Antibody Fv mutants against ribonuclease VapC

The starting design is an antibody Fv that sits on a largely helical face of ribonuclease VapC. All structures and outcomes here are computed predictions, not measurements.

Target: MYMLDTNICIYIIKNKPASVRAKFEQMQIGDVAMSMITFGELEYGALRSQNAIRQLQIIDDLSRYIPVLAMQQEVAKTYAEIRADLTSKGTPIGNNDLWIAAHARTIGATLVSNNTKEFVRVDGLKLENWV

Starting design: VH: QVQLVQSGAEVKKPGSSVKVSCKASGYTVSTAETHWVRQAPGQGLEWIGYIFPYLDIIEYNQKFKDKATITADESTNTAYMELSSLRSEDTAVYYCARKILFIFYWGQGTLVTVSS VL: DIQMTQSPSTLSASVGDRVTITCSASSSVYLNHWYQQKPGKAPKLLIYTVDYLQSGVPARFSGSGSGTEFTLTISSLQPDDFATYYCHQYNDKSATFGQGTKVEVK

The two are predicted to dock like this:
């Protein structure tokens, strides 16, 4: 299973770069998902846009093809572990990125992101870039 | 890459039925919406309905709910639309189209002619 | 269901003209799409979700609008653009096409 981060979802919508949507279109149903954190970020971006209602409907249609996964309690334990480790190393990452990484690692999914230089800091996280 | 290839043209008598096939390649038919649209000679596009097997969804335009039956067969990777009780006004080109996200990928069309 | 009405039904234009086609919906529509169709061919997607260009579509095509009114614009008509254009919307229960606008040589 692949977990797509927020930027990868946006690249799929816009088809820019074309490589990301091309890879997505090769996927079978059930191969891809997004964290509820990613969904929240997409919803927030839509609410800040000039045409919020249109953008919210784009995200709703996207979620038919990229299911939104709720987080189990175990994700919070993983989040705390990753945060403690990265803080001790002096290499923090953004809070939402921490939750997304924790979610992906907890369920054994491969995280798909263009922000690989930050996510590579997370031990035990399977990581790909489709750009 | 992604392709939809439809069955060939059909000539049918009024009162009969026809089953148009739409074979998918480059993806699994159950993982996308397959829509059916018709176009009578010299007329615009008219939506018939769709199937999305993964979500167990079949929806019809109310005009066609007693006329058309949309199915999919995952073993042959093919979607079907059957029209019953054909009348001359059912003469049209029938298209299948894959919808994923916002994008329709169309088959080549199948001409169904209903005449005595 | 939502009815989509295009204007004009037929438009005569010359190469280089700016062409504008409008689509009116009977109630609010937030995801509007535009298709091009040439005789004997399947429809081809030009614009999706109001104003996003489909891959491979020339930049002279643009979409705009909101609510019940949507517009397709061709900034400088080319010989390849003489065709019929359809607006389209989809919700969970139904899809609707406009009746079409034929753009023909003047």
């Amino acid at each position: 299973m692949y977990m797509l981060d927020t930027n990868i979802c946006i690249y799929i919508i816009k088809n820019k770069p074309a490589s990301v949507r091309a890879k997505f279109e090769q996927m079978q149903i059930g191969d891809v998902a997004m964290s509820m954190i990613t969904f929240g970020e997409l919803e927030y971006g839509a609410l800040r846009s000039q045409n919020a209602i249109r953008q919210l409907q784009i995200i709703d249609d996207l979620s038919r093809y990229i299911p939104v996964l709720a987080m189990q309690q175990e994700v919070a334990k993983t989040y705390a572990e990753i945060r403690a480790d990265l803080t001790s190393k002096g290499t923090p990452i953004g809070n939402n990125d921490l939750w997304i990484a924790a979610h992906a690692r907890t369920i054994g999914a491969t995280l798909v992101s263009n922000n690989t230089k930050e996510f590579v800091r997370v031990d035990g996280l399977k990581l790909e870039n489709w750009v | 890459q992604v392709q939809l290839v439809q069955s060939g043209a059909e000539v049918k008598k009024p009162g009969s039925s026809v089953k148009v096939s739409c074979k998918a390649s480059g993806y699994t038919v159950s993982t996308a919406e397959t829509h059916w649209v018709r176009q009578a000679p010299g007329q615009g596009l008219e939506w018939i309905g769709y199937i999305f097997p993964y979500l167990d969804i079949i929806e019809y335009n109310q005009k066609f709910k007693d006329k058309a039956t949309i199915t999919a067969d995952e073993s042959t990777n093919t979607a079907y639309m059957e029209l019953s009780s054909l009348r001359s006004e059912d003469t049209a080109v029938y298209y299948c189209a894959r919808k994923i996200l916002f994008i329709f990928y169309w088959g080549q069309g199948t001409l169904v002619t209903v005449s005595s | 269901d939502i009815q989509m009405t295009q204007s004009p039904s037929t438009l005569s234009a010359s190469v280089g003209d700016r062409v504008t086609i409008t689509c009116s919906a009977s109630s609010s529509v937030y995801l509007n799409h535009w298709y091009q169709q040439k005789p004997g061919k399947a429809p081809k997607l030009l614009i999706y979700t109001v104003d996003y260009l489909q891959s491979g579509v020339p930049a002279r095509f643009s979409g705009s609008g909101s609510g019940t009114e949507f517009t397709l614009t061709i900034s400088s008509l080319q010989p390849d653009d003489f065709a019929t254009y359809y607006c389209h919307q989809y919700n969970d229960k139904s899809a609707t096409f406009g009746q079409g606008t034929k753009v023909e040589v003047k």

Numbering runs sequentially along each chain. Heavy-chain CDR-H3 lies against target F24, I58, L62 and Y65, while heavy-chain E33 and K99 form salt bridges with target R64 and D61, respectively. The light chain covers target I13, K14 and the helix around R54. Each mutant is built on and compared with the incumbent, the best design so far.

1. Q: How does F to L at heavy-chain position 102 look for binding? A: Promising: predicted binding improves, and this becomes the incumbent. Leucine keeps this CDR-H3 position against target I58 and D61 and adds a backbone hydrogen bond to D61. Heavy-chain I100 and L101 gain backbone bonds to target R21, although light-chain contacts with target R21 and I58 are lost. The smaller side chain may let the loop settle better.

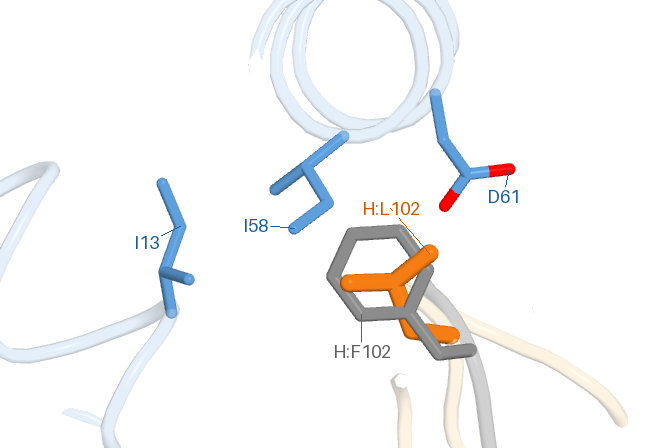
Heavy-chain F to L at position 102, with the old side chain gray, the new one orange, and target I13, I58 and D61 blue. These views use one predicted model apiece and draw its polar contacts as dashes; a bond that most other predictions lack is treated as absent in the text.

2. Q: Is binding enhanced by L to Y at light-chain position 31? A: No, it is predicted to diminish. In CDR-L1, leucine touches only target Q57; tyrosine also reaches R54 and I58 and hydrogen-bonds to D61. However, light-chain Y30 loses contact with target R54, so the larger ring may crowd its neighbour.

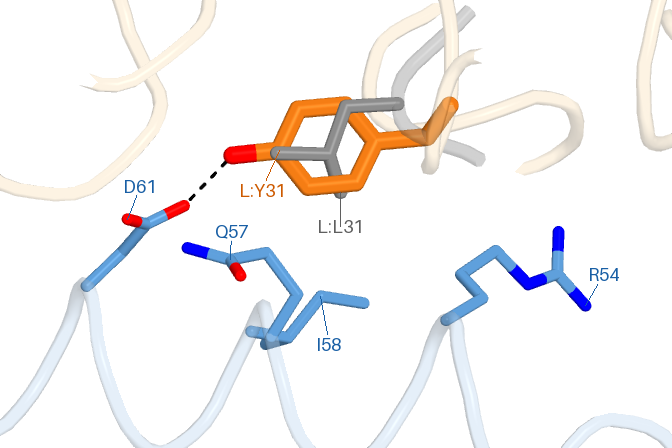
Light-chain L to Y at position 31, with target R54, Q57, I58 and D61.

3. Q: What does T to D at light-chain position 49 do to affinity? A: It reduces predicted affinity. Aspartate gives CDR-L2 another salt bridge to target R54, but gives up threonine's backbone bond to R54 and its contact with I58. Heavy-chain L102 also loses target D61, and light-chain Y48 its bond to target I13. The new charge pair apparently cannot repay these losses.

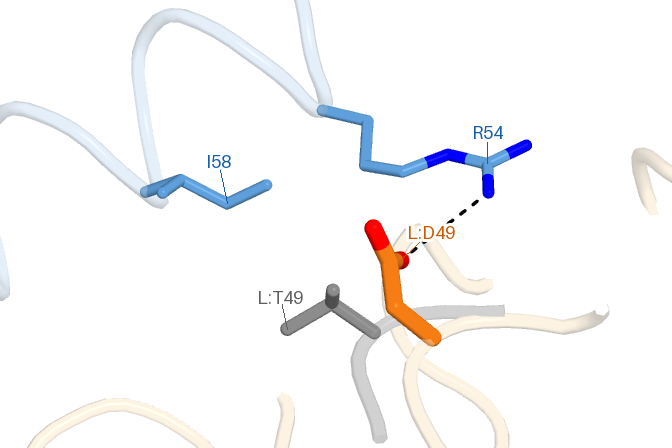
Light-chain T to D at position 49, with target R54 and I58.

4. Q: L to E at light-chain position 31: keep or toss? A: Toss; modelled binding worsens. Leucine's contact with target Q57 disappears, and the new carboxylate lies near target D61, where like charges probably repel. Light-chain Y30 again loses target R54, a possible cost shared with the tyrosine mutant.

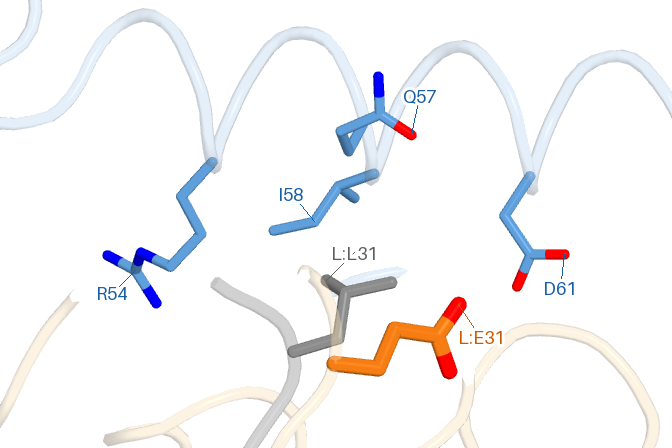
Light-chain L to E at position 31, with target R54, Q57, I58 and D61.

5. Q: How does F to E at heavy-chain position 52 look for binding? A: Very poor; predicted binding deteriorates sharply. The CDR-H2 phenylalanine rests against target R64 and Y65, offering a flat, nonpolar face that glutamate lacks. The mutant cannot be placed reliably on the target, so lost packing is only an inference.

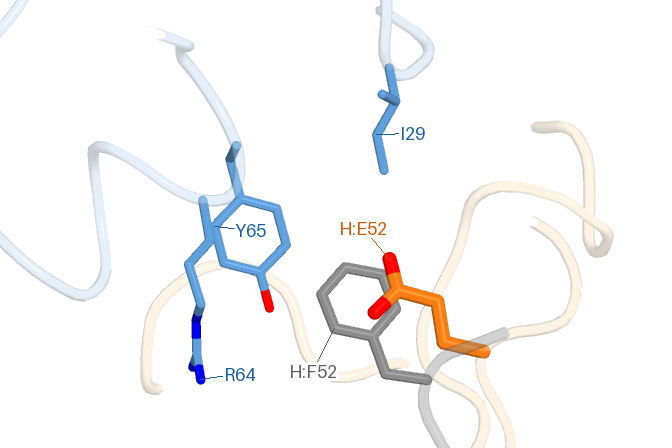
Heavy-chain F to E at position 52, with target I29, R64 and Y65.

6. Q: Is binding enhanced by F to V at heavy-chain position 52 together with L to V at heavy-chain position 102? A: No, it is predicted to diminish greatly. Valines may be too short to reach target R64 and Y65 from the first site, or I58 and D61 from the second. No dependable structure emerges, and neither mutation can be blamed alone.

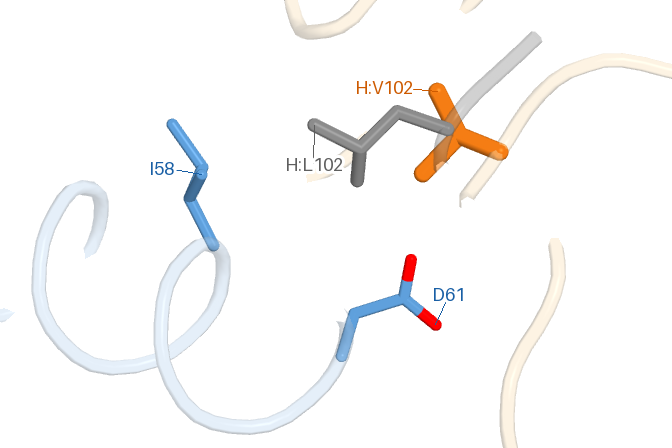
Heavy-chain L to V at position 102, with target I58 and D61.

7. Q: What does F to L at heavy-chain position 52 do to affinity? A: It greatly reduces predicted affinity. The binding arrangement becomes uncertain even though leucine is nonpolar. Taken with the other replacements here, this suggests that target R64 and Y65 need the size or flatness of an aromatic ring.

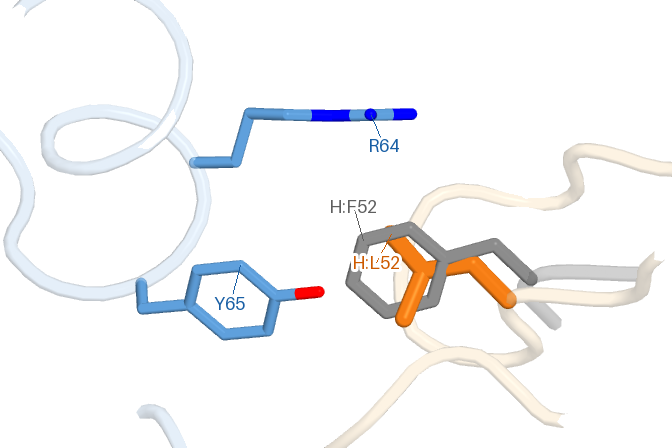
Heavy-chain F to L at position 52, with target R64 and Y65.

8. Q: E to I at heavy-chain position 33: keep or toss? A: Toss; computed binding is far worse. Despite lying near target D61, this CDR-H1 glutamate forms a salt bridge with target R64 and a hydrogen bond to Y65. Isoleucine can supply neither, a plausible explanation, though the mutant's own contacts are unresolved.

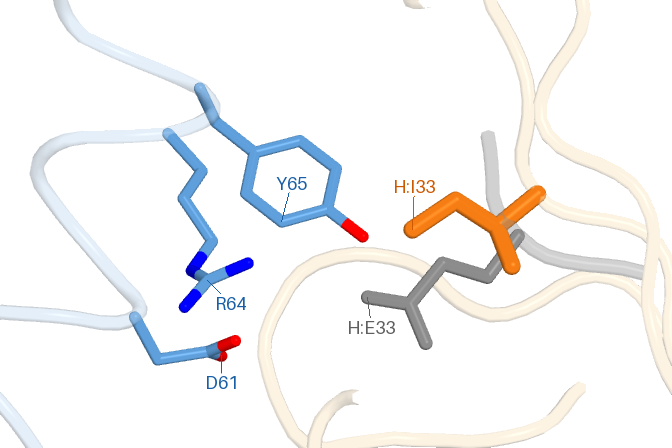
Heavy-chain E to I at position 33, with target D61, R64 and Y65.

9. Q: How does Y to N at light-chain position 30 look for binding? A: Poor; predicted binding deteriorates. The CDR-L1 tyrosine spans target I53, R54 and Q57, whereas asparagine reaches only Q57. Covering less of the helix seems to outweigh a new bond from heavy-chain R98 to the backbone of target E25.

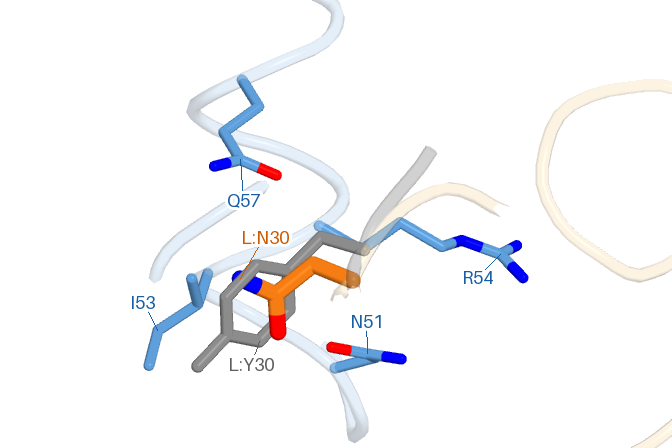
Light-chain Y to N at position 30, with target I53, R54 and Q57.

10. Q: Is binding enhanced by Y to K at heavy-chain position 105? A: No, it is essentially unaltered in the prediction, and the incumbent stays. The CDR-H3 tyrosine touches and hydrogen-bonds to target E25. Lysine finds no lasting partner despite its complementary charge, so those contacts appear dispensable.

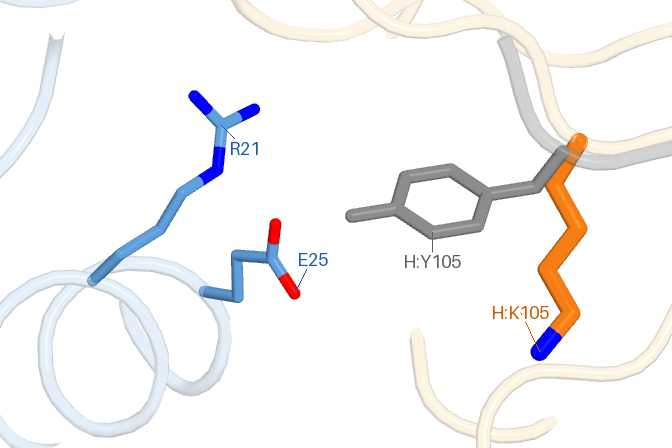
Heavy-chain Y to K at position 105, with target R21 and E25.

11. Q: What do L to I at heavy-chain position 102 and Y to F at light-chain position 30 together do to affinity? A: They reduce predicted affinity severely. Isoleucine branches closer to the backbone that bonded to target D61, while phenylalanine removes the hydroxyl from a ring that lay on target I53, R54 and Q57. Either could matter, and there is no trustworthy model of the complex to consult.

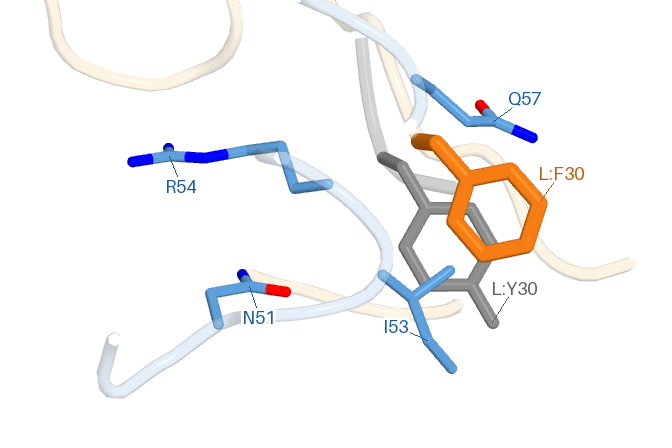
Light-chain Y to F at position 30, with target I53, R54 and Q57.

12. Q: L to V at heavy-chain position 101: keep or toss? A: Keep; predicted binding improves greatly, giving a new incumbent. Valine retains leucine's contacts with target F24, L62 and Y65 and its backbone bond to R21, and adds I12. Nearby, heavy-chain R98 and I100 gain contacts with target E25. A compact side chain probably seats CDR-H3 more snugly in this hydrophobic patch.

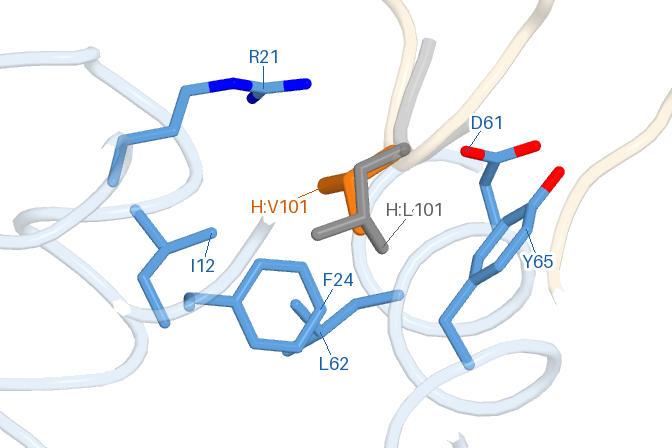
Heavy-chain L to V at position 101, with target I12, R21, F24, L62 and Y65.

13. Q: How do T to S at heavy-chain position 31 and L to Y at heavy-chain position 55 look for binding? A: Promising: modelled binding improves, and both join the incumbent. Serine in CDR-H1 still touches target Q28 and I29 and adds a hydrogen bond to the I29 backbone. Tyrosine in CDR-H2 still touches target R64 and now bonds to its backbone, while heavy-chain Y50 loses its bond to that arginine. The gain could come from either mutation or both.

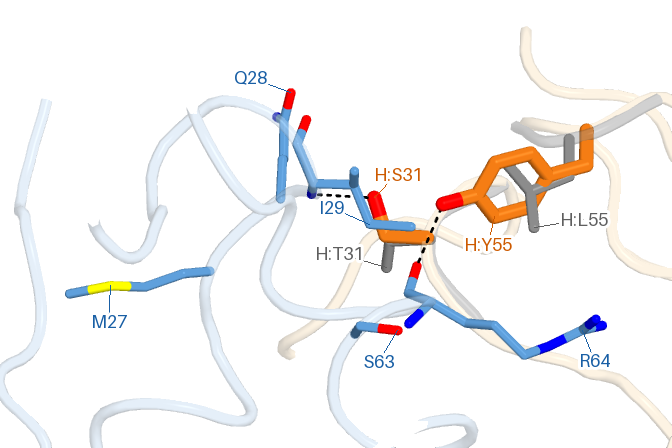
Heavy-chain T to S at position 31 and L to Y at position 55, with target Q28, I29 and R64.

14. Q: Is binding enhanced by A to V at heavy-chain position 32? A: No, predicted binding is essentially unaltered, so alanine stays. Both residues merely graze target Y65 from CDR-H1. Heavy-chain T28 loses a hydrogen bond to target Q28 at no evident cost.

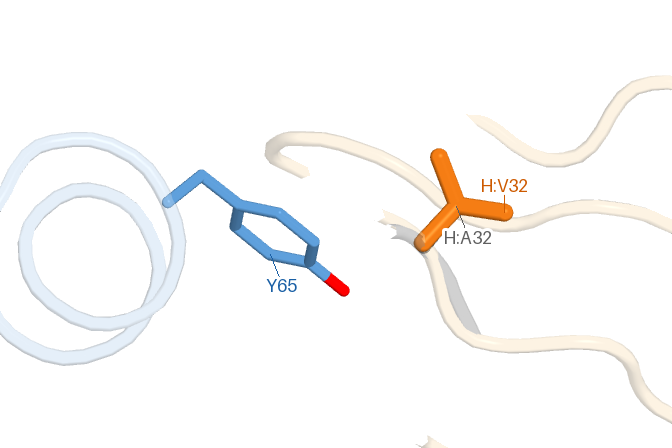
Heavy-chain A to V at position 32, with target Y65.

15. Q: What does I to S at heavy-chain position 57 do to affinity? A: It leaves expected affinity about the same, and the incumbent stands. Isoleucine only brushes target R64, and serine makes no consistent contact, suggesting that this CDR-H2 position is peripheral.

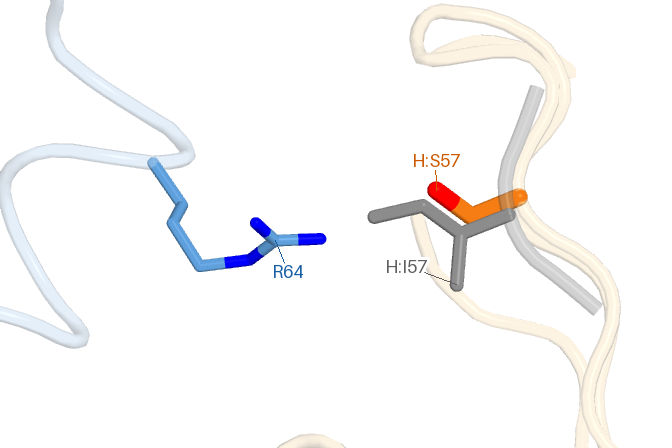
Heavy-chain I to S at position 57, with target R64.

16. Q: Y to F at heavy-chain position 54: keep or toss? A: Either would do, since predicted binding hardly moves; the incumbent keeps tyrosine. Both rings lean on target I29 from CDR-H2, so the hydroxyl seems to contribute little.

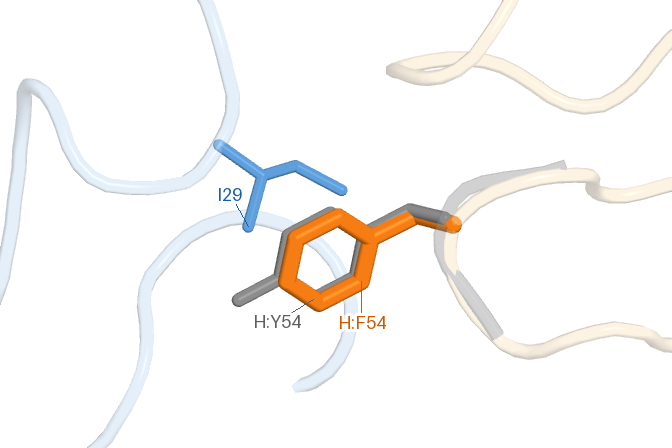
Heavy-chain Y to F at position 54, with target I29.

17. Q: How does S to N at heavy-chain position 31 look for binding? A: Unremarkable, with computed binding about unchanged, so serine stays. Asparagine preserves the contacts with target Q28 and I29 and adds a hydrogen bond to Q28. Heavy-chain T28 stops packing against that glutamine, perhaps cancelling the gain.

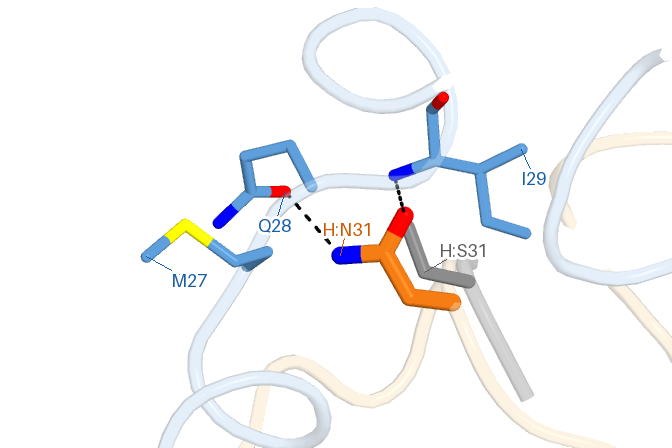
Heavy-chain S to N at position 31, with target M27, Q28 and I29.

The best design overall is mutant 13, with a confidently modelled interface and far better predicted binding than the start. Its mutations are all in the heavy chain: T to S at position 31, L to Y at 55, L to V at 101 and F to L at 102.

Final design: VH: QVQLVQSGAEVKKPGSSVKVSCKASGYTVSSAETHWVRQAPGQGLEWIGYIFPYYDIIEYNQKFKDKATITADESTNTAYMELSSLRSEDTAVYYCARKIVLIFYWGQGTLVTVSS VL: DIQMTQSPSTLSASVGDRVTITCSASSSVYLNHWYQQKPGKAPKLLIYTVDYLQSGVPARFSGSGSGTEFTLTISSLQPDDFATYYCHQYNDKSATFGQGTKVEVK

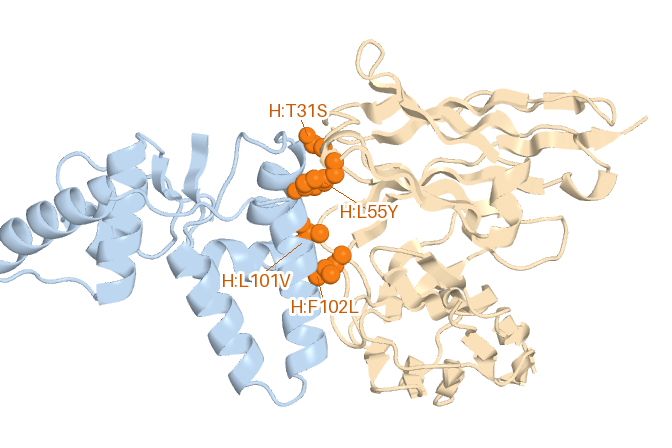
The whole final complex, with the target pale blue, the binder pale orange, and side chains that differ from the start as orange spheres.

Against VapC, the predictions favor modestly sized nonpolar side chains in CDR-H3: valine at heavy-chain 101 for target I12, F24, L62 and Y65, and leucine at heavy-chain 102 beside target I58 and D61. Around target R64 and Y65, they favor an aromatic ring at heavy-chain 52 and glutamate at heavy-chain 33. Heavy-chain S31 and Y55, which bond to the target backbone, are favored as a pair. Along the target's R54 helix, light-chain Y30, L31 and T49 outperform the replacements tried.

Heavy-chain positions 32, 54, 57 and 105 each tolerate the substitution tested. The predictions disfavor shrinking the rings at heavy-chain 52 or light-chain 30, making heavy-chain 33 nonpolar, placing acids at light-chain 31 or 49, and putting a bulky ring at light-chain 31, even though it adds contacts.